# Fitting a helical minibinder to a DUF3168 protein

The site on this bacterial DUF3168 domain-containing protein posed a problem of mixed chemistry. Its strands, loops and helices placed nonpolar side chains among charges and exposed backbone groups. A binder had to cover the greasy patches while compensating polar groups for the water it displaced.

Target sequence: MSTTLAIADAVVASLNAGGFDPPLGAVRRYQPTFELADLAALRVSVVPRSLEMTNATRATGYFDCAIDIGVQKKLDGDAEIDGLVSLVERIADHLRQKRLPTASEAAFVSIANEPVVALEHLDQHRAFTSILTVTYRVRR

Starting binder sequence: SNKPPSLNAQYLGGQIIKNTKLIPKNVEIAMDPKSSKEERRDALEIIVELTELLPHVIKEFREQMEKEIREEENQ

The 75-residue binder met the site with two helices. All structures and binding effects described here were computed, not measured. Each design added mutations to the running best, initially the starting sequence, and was compared with it.

## 1. E38Q+E60K

On binder helix 2, E38 hydrogen-bonded to target T60, while E60 lay against target Y30 and hydrogen-bonded to Q31. Predicted binding was reduced. No reliable bound arrangement emerged, so the cause was unclear, although reversing the charge at position 60 may have disturbed its polar contact.

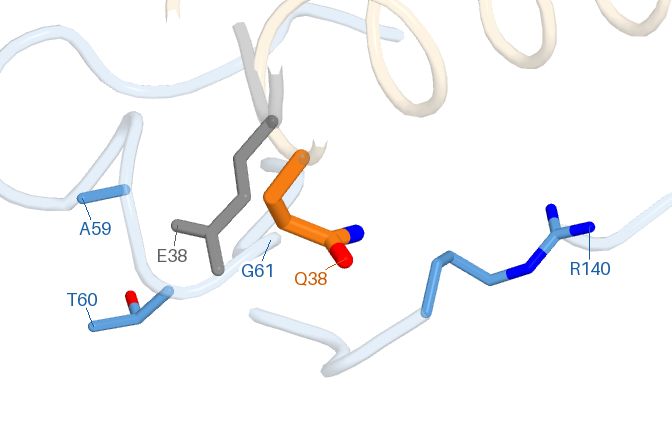
E38Q near target T60, G61 and R140, with the old side chain gray, the new one orange and target residues blue. Only one of the repeated predictions is pictured each time, with dashes for its possible hydrogen bonds; the text goes by what most predictions agree on, which may be fewer bonds.

## 2. N8L+K18S

On binder helix 1, N8 touched target Q31, and K18 formed a salt bridge with target E52 while sitting near the positive R49. The pair was predicted to weaken binding greatly. The binder could not be placed with confidence. Losing either the polar amide or the salt bridge could have been responsible.

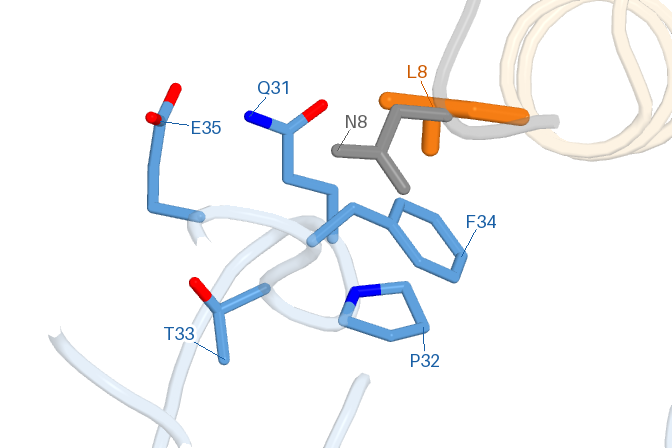
N8L beside target Q31, P32 and F34.

## 3. E52L+H56A

Binder E52 and H56, both on helix 2, rested against target S2 and Y30, respectively. This design was predicted to bind more weakly. Its position on the target was uncertain, but alanine was plausibly too short to cover the tyrosine ring.

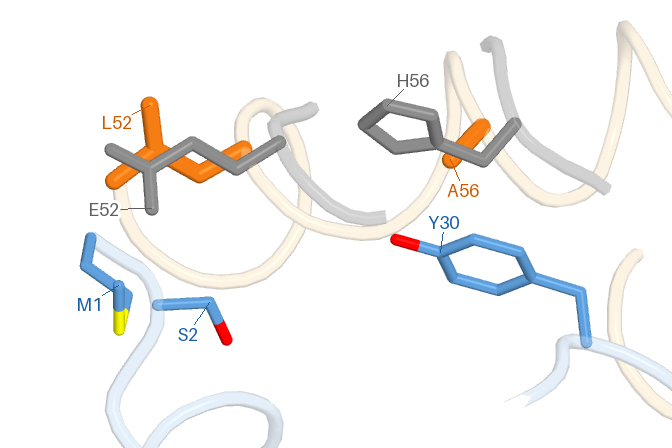
E52L+H56A with target M1, S2 and Y30.

## 4. I29E+E52N

Binder I29 on helix 1 made a nonpolar contact with target M53, and binder E52 touched target S2. Replacing both was predicted to impair binding, leaving the starting sequence as the running best. There was no dependable complex to inspect. A charge beside methionine might have been costly, as might the loss of binder E52, shared with design 3.

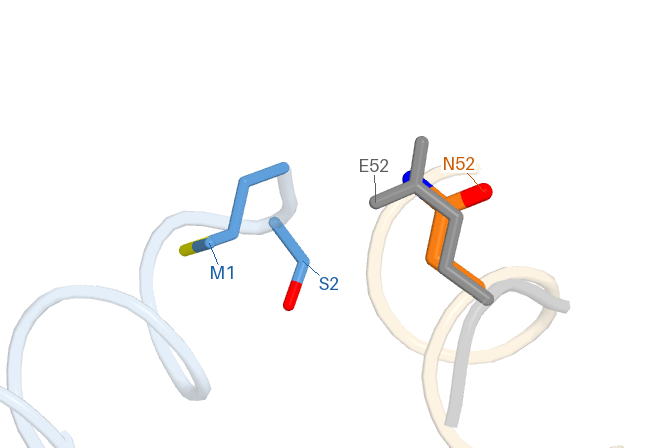
E52N next to target M1 and S2.

## 5. N8S+H56K

Binder N8 and H56 contacted the adjacent target residues Q31 and Y30 from different helices. Predicted binding improved, and both mutations entered the running best.

S8 hydrogen-bonded to target Q31 and touched F34, while K56 retained target Y30 and also reached L5. A small polar residue seemed to suit position 8 better than leucine, and lysine's long hydrocarbon stem could cover surface that alanine could not. Neither mutation was tested alone, so their shares remained unknown.

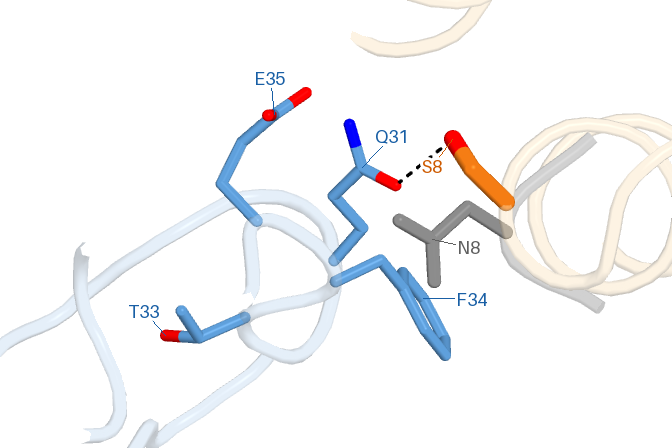
N8S among target Q31, T33, F34 and E35.

## 6. N26Q+E45L

N26 on helix 1 only grazed target M53, whereas E45 on helix 2 formed a salt bridge with target R140. Predicted binding was essentially unchanged, and the pair was not kept.

Q26 and L45 made only marginal contact with those partners, and binder E52 gained a hydrogen bond to the backbone of target S2. The salt bridge may have been worth little, as is common for pairs exposed to water, or the new bond may have offset its loss.

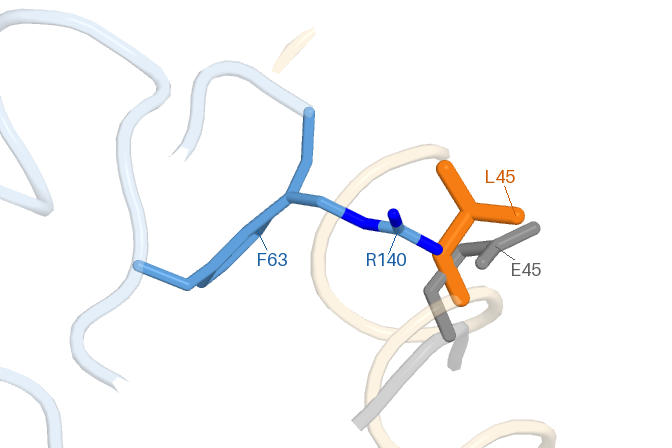
E45L near target F63 and R140.

## 7. Q15M+P55R

Q15 on helix 1 lay against target R49, and P55 on helix 2 had no lasting contact with the target. The mutations were predicted to strengthen binding and were carried forward.

M15 reached target V47 as well as R49, while R55 remained without a steady partner. Binder K18 gained contact with target S50, and binder I46 lost target E52. Methionine's flexible, nonpolar chain probably suited valine and the stem of arginine. Removing proline, which cannot donate a backbone hydrogen bond, may also have steadied the helix.

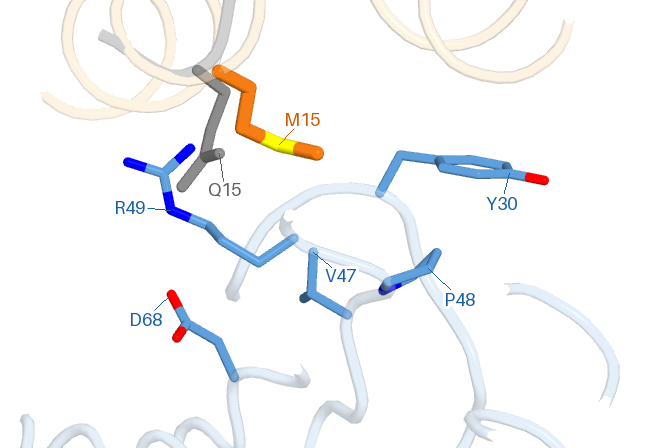
Q15M with target V47, P48 and R49.

## 8. G14N+L50I

G14 on helix 1 brushed target R49, and L50 on helix 2 sat against target L51. Predicted binding stayed about level, so the running best was retained.

N14 found no consistent partner, I50 scarcely reached target L51, and binder K18 traded its contact with target S50 for proximity to R49. A looser fit at position 50 thus appeared tolerable with a nonpolar residue of the same size.

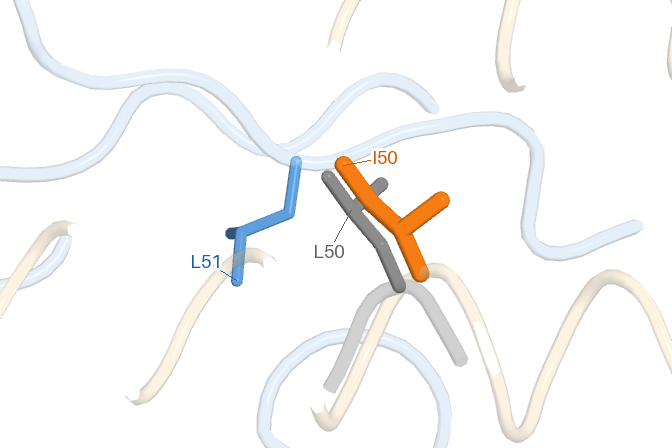
L50I beside target L51.

## 9. Y11L+L50Q

Y11 on helix 1 nestled among target Q31, P32, F34 and V47 and hydrogen-bonded to D68. Binder L50 touched target L51. Predicted binding was sharply reduced.

No trustworthy complex was obtained. Leucine could supply neither tyrosine's broad ring nor its hydroxyl, which was a likely cost, although the polar glutamine at position 50 may also have contributed.

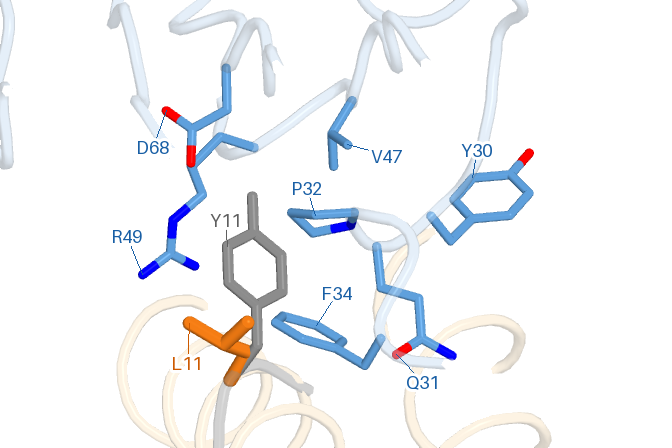
Y11L, overlaid on the earlier design's pose, among target Q31, P32, F34, V47 and D68.

## 10. L7F+L53F

L7 on helix 1 contacted target F34 and H121, while L53 on helix 2 contacted target Y30 and P48. Enlarging both was predicted to diminish binding severely. The binder's placement became uncertain. Rigid rings may have fitted poorly where leucines had sat, but either mutation could have been at fault.

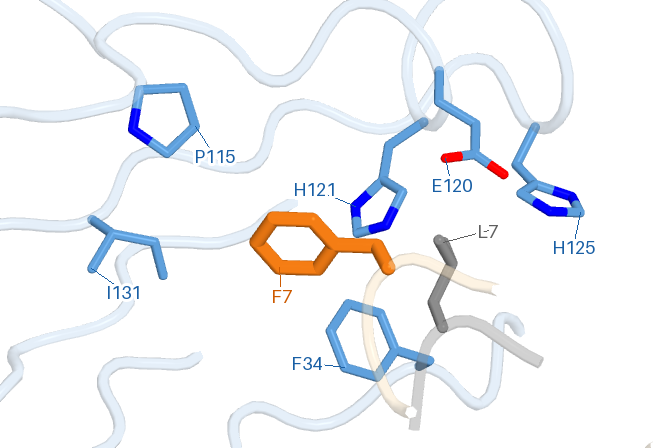
L7F near target F34, E120, H121 and H125.

## 11. L50A+L53F

These binder leucines lay a helical turn apart, L50 against target L51 and L53 against target Y30 and P48. The design was predicted to bind far more weakly.

A50 no longer held a target contact, and F53 met target P48 and R49 but left Y30. Among other shifts, binder E49 exchanged a hydrogen bond to target T3 for bonds to S2 and the T4 backbone, and binder E60 lost its bond to target Q31. Adding bulk at one position apparently failed to compensate for removing it nearby.

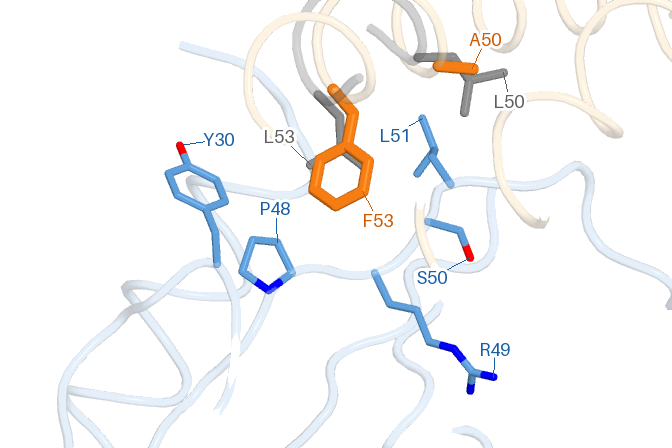
L50A+L53F facing target Y30, P48, R49 and L51.

## 12. N26E+E49Y

Binder N26 skimmed target M53. E49 on helix 2 touched target S2, T3 and L51, hydrogen-bonding to both the side chain and backbone of T3. A large loss of binding was predicted.

E26 remained peripheral. Y49 lay against target S2, T4 and L51 without those hydrogen bonds, and binder M15 lost target R49. Carboxylates suit the free backbone NH groups at the start of a helix, where target T3 sat, so losing glutamate was the likelier cause.

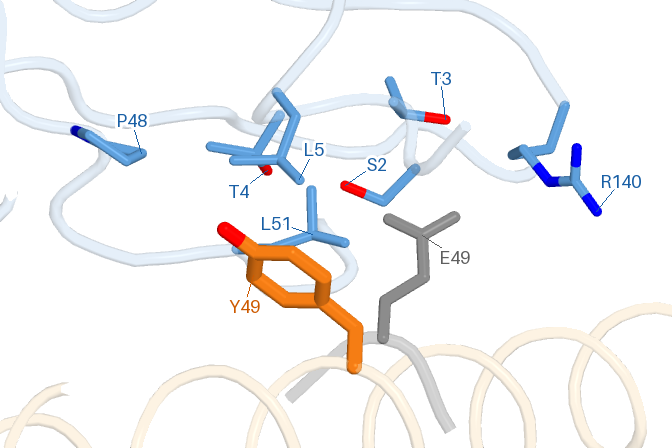
E49Y beside target S2, T3, T4 and L51.

## 13. E49D+L50F

Binder E49 hydrogen-bonded to target T3, and both it and binder L50 touched target L51. Together the mutations were predicted to impair binding greatly.

D49 bonded to target S2 and T4 and to the backbone of T3 and T4, while F50 only skirted target S50 and L51. Binder K18 and N19 lost contact with target S50. Retaining charge and hydrogen bonding was therefore not enough. The shorter acid or the larger ring may have shifted how the helices sat.

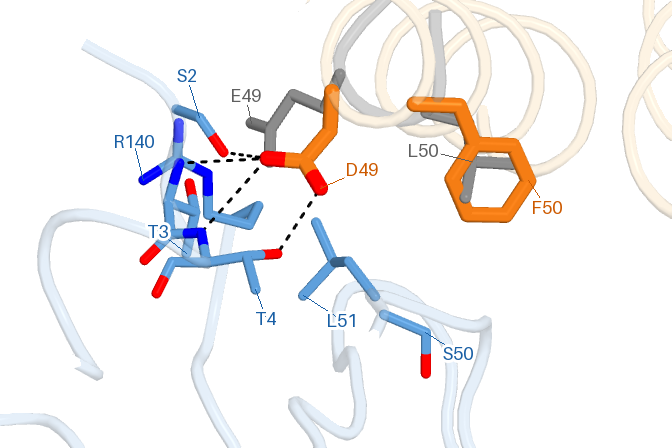
E49D+L50F with target S2, T3, T4, S50 and L51.

## 14. G14D+P24V

On helix 1, G14 made glancing contact with target R49, and P24 had no regular target partner. This pair was predicted to boost binding and joined the running best.

Neither new residue made appreciably more contact. Elsewhere, binder L7 gained target E120 and binder I29 gained target M53, while binder K18 and N19 left target S50, with K18 now near target R49. Direct contacts did not explain the gain. Replacing glycine and proline may have stabilized the helix, and aspartate may have eased the repulsion between the nearby positive charges.

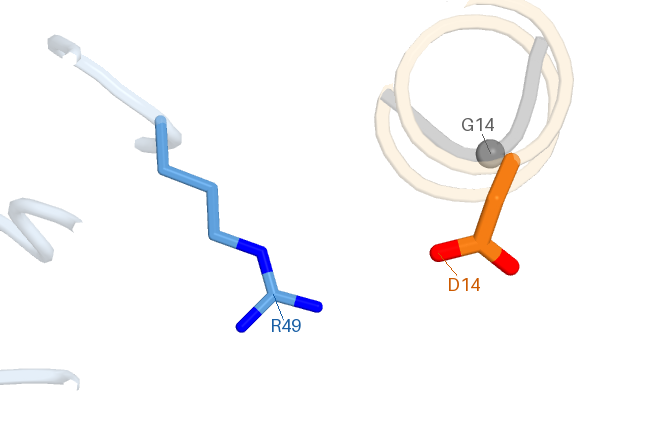
G14D next to target R49.

## 15. K25R+L53F

K25 on helix 1 lightly touched target E52, and binder L53 rested on target Y30 and P48. Predicted binding was much reduced.

R25 had no stable contact. F53 kept both of leucine's partners and added target R49, but binder E45, I46 and E49 lost contacts with target F63, E52 and S2, respectively. The ring may have displaced helix 2. Every design containing L53F had fared much worse, which implicated it without isolating it.

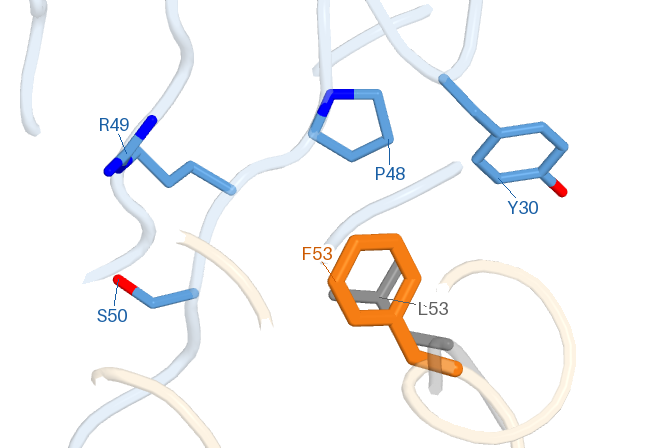
L53F among target Y30, P48, R49 and S50.

## 16. Q10H+L12K

On helix 1, Q10 just reached target E120, and L12 lay against target Q31. The changes were predicted to weaken binding substantially and were not kept.

H10 had no persistent partner. K12 kept the contact with target Q31 and added a hydrogen bond, but binder E60 lost its own bond to that residue, and binder L50 lost target S50. Lysine may have disrupted an existing polar network while being costly to strip of water.

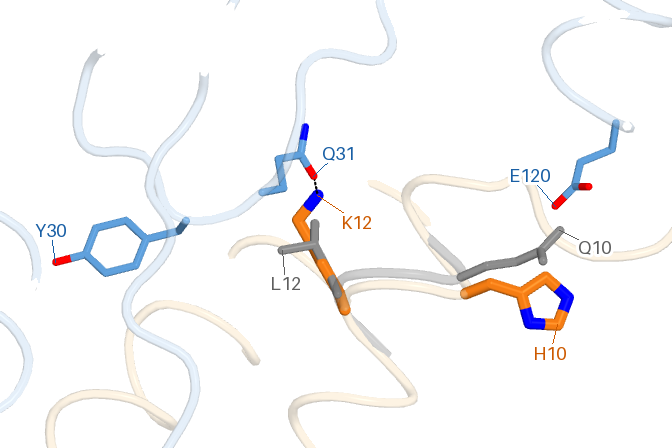
Q10H+L12K near target Y30, Q31 and E120.

## What the predictions favored

The best design overall was design 14, carrying N8S+G14D+Q15M+P24V+P55R+H56K. It was predicted to bind far more tightly than the starting binder, and its interface was modelled with confidence.

Final sequence: SNKPPSLSAQYLGDMIIKNTKLIVKNVEIAMDPKSSKEERRDALEIIVELTELLRKVIKEFREQMEKEIREEENQ

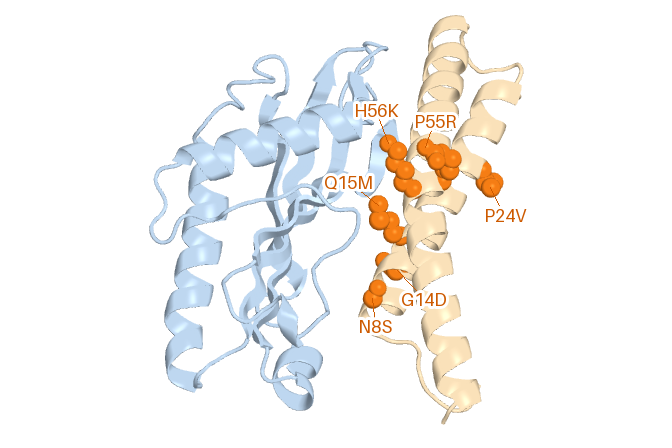
The final complex, with the target pale blue, the binder pale orange and side chains that differ from the start as orange spheres.

On binder helix 1, the predictions favored tyrosine at position 11, with its ring among target Q31, P32, F34 and V47 and its hydroxyl bonded to D68. Around it they favored leucines at 7 and 12, a small polar residue at 8, and a flexible nonpolar chain at 15 against target V47 and R49.

On helix 2, they favored glutamate at 49 for target T3, a medium aliphatic residue at 50 for target L51, and leucine at 53 for target Y30 and P48. A long side chain at 56 and glutamate at 60 completed the contacts around target Y30 and Q31. Binder D42 and I46 covered target M53 and F63 but were never varied, while the acid at 45 appeared dispensable.

Because mutations came in pairs, each preference remained an inference. Overall, the predictions favored replacing prolines within the helices, even away from the interface, and avoiding aromatic residues at 7, 49, 50 and 53, leucine at 8 or 11, and new charges at the nonpolar positions 12 and 29.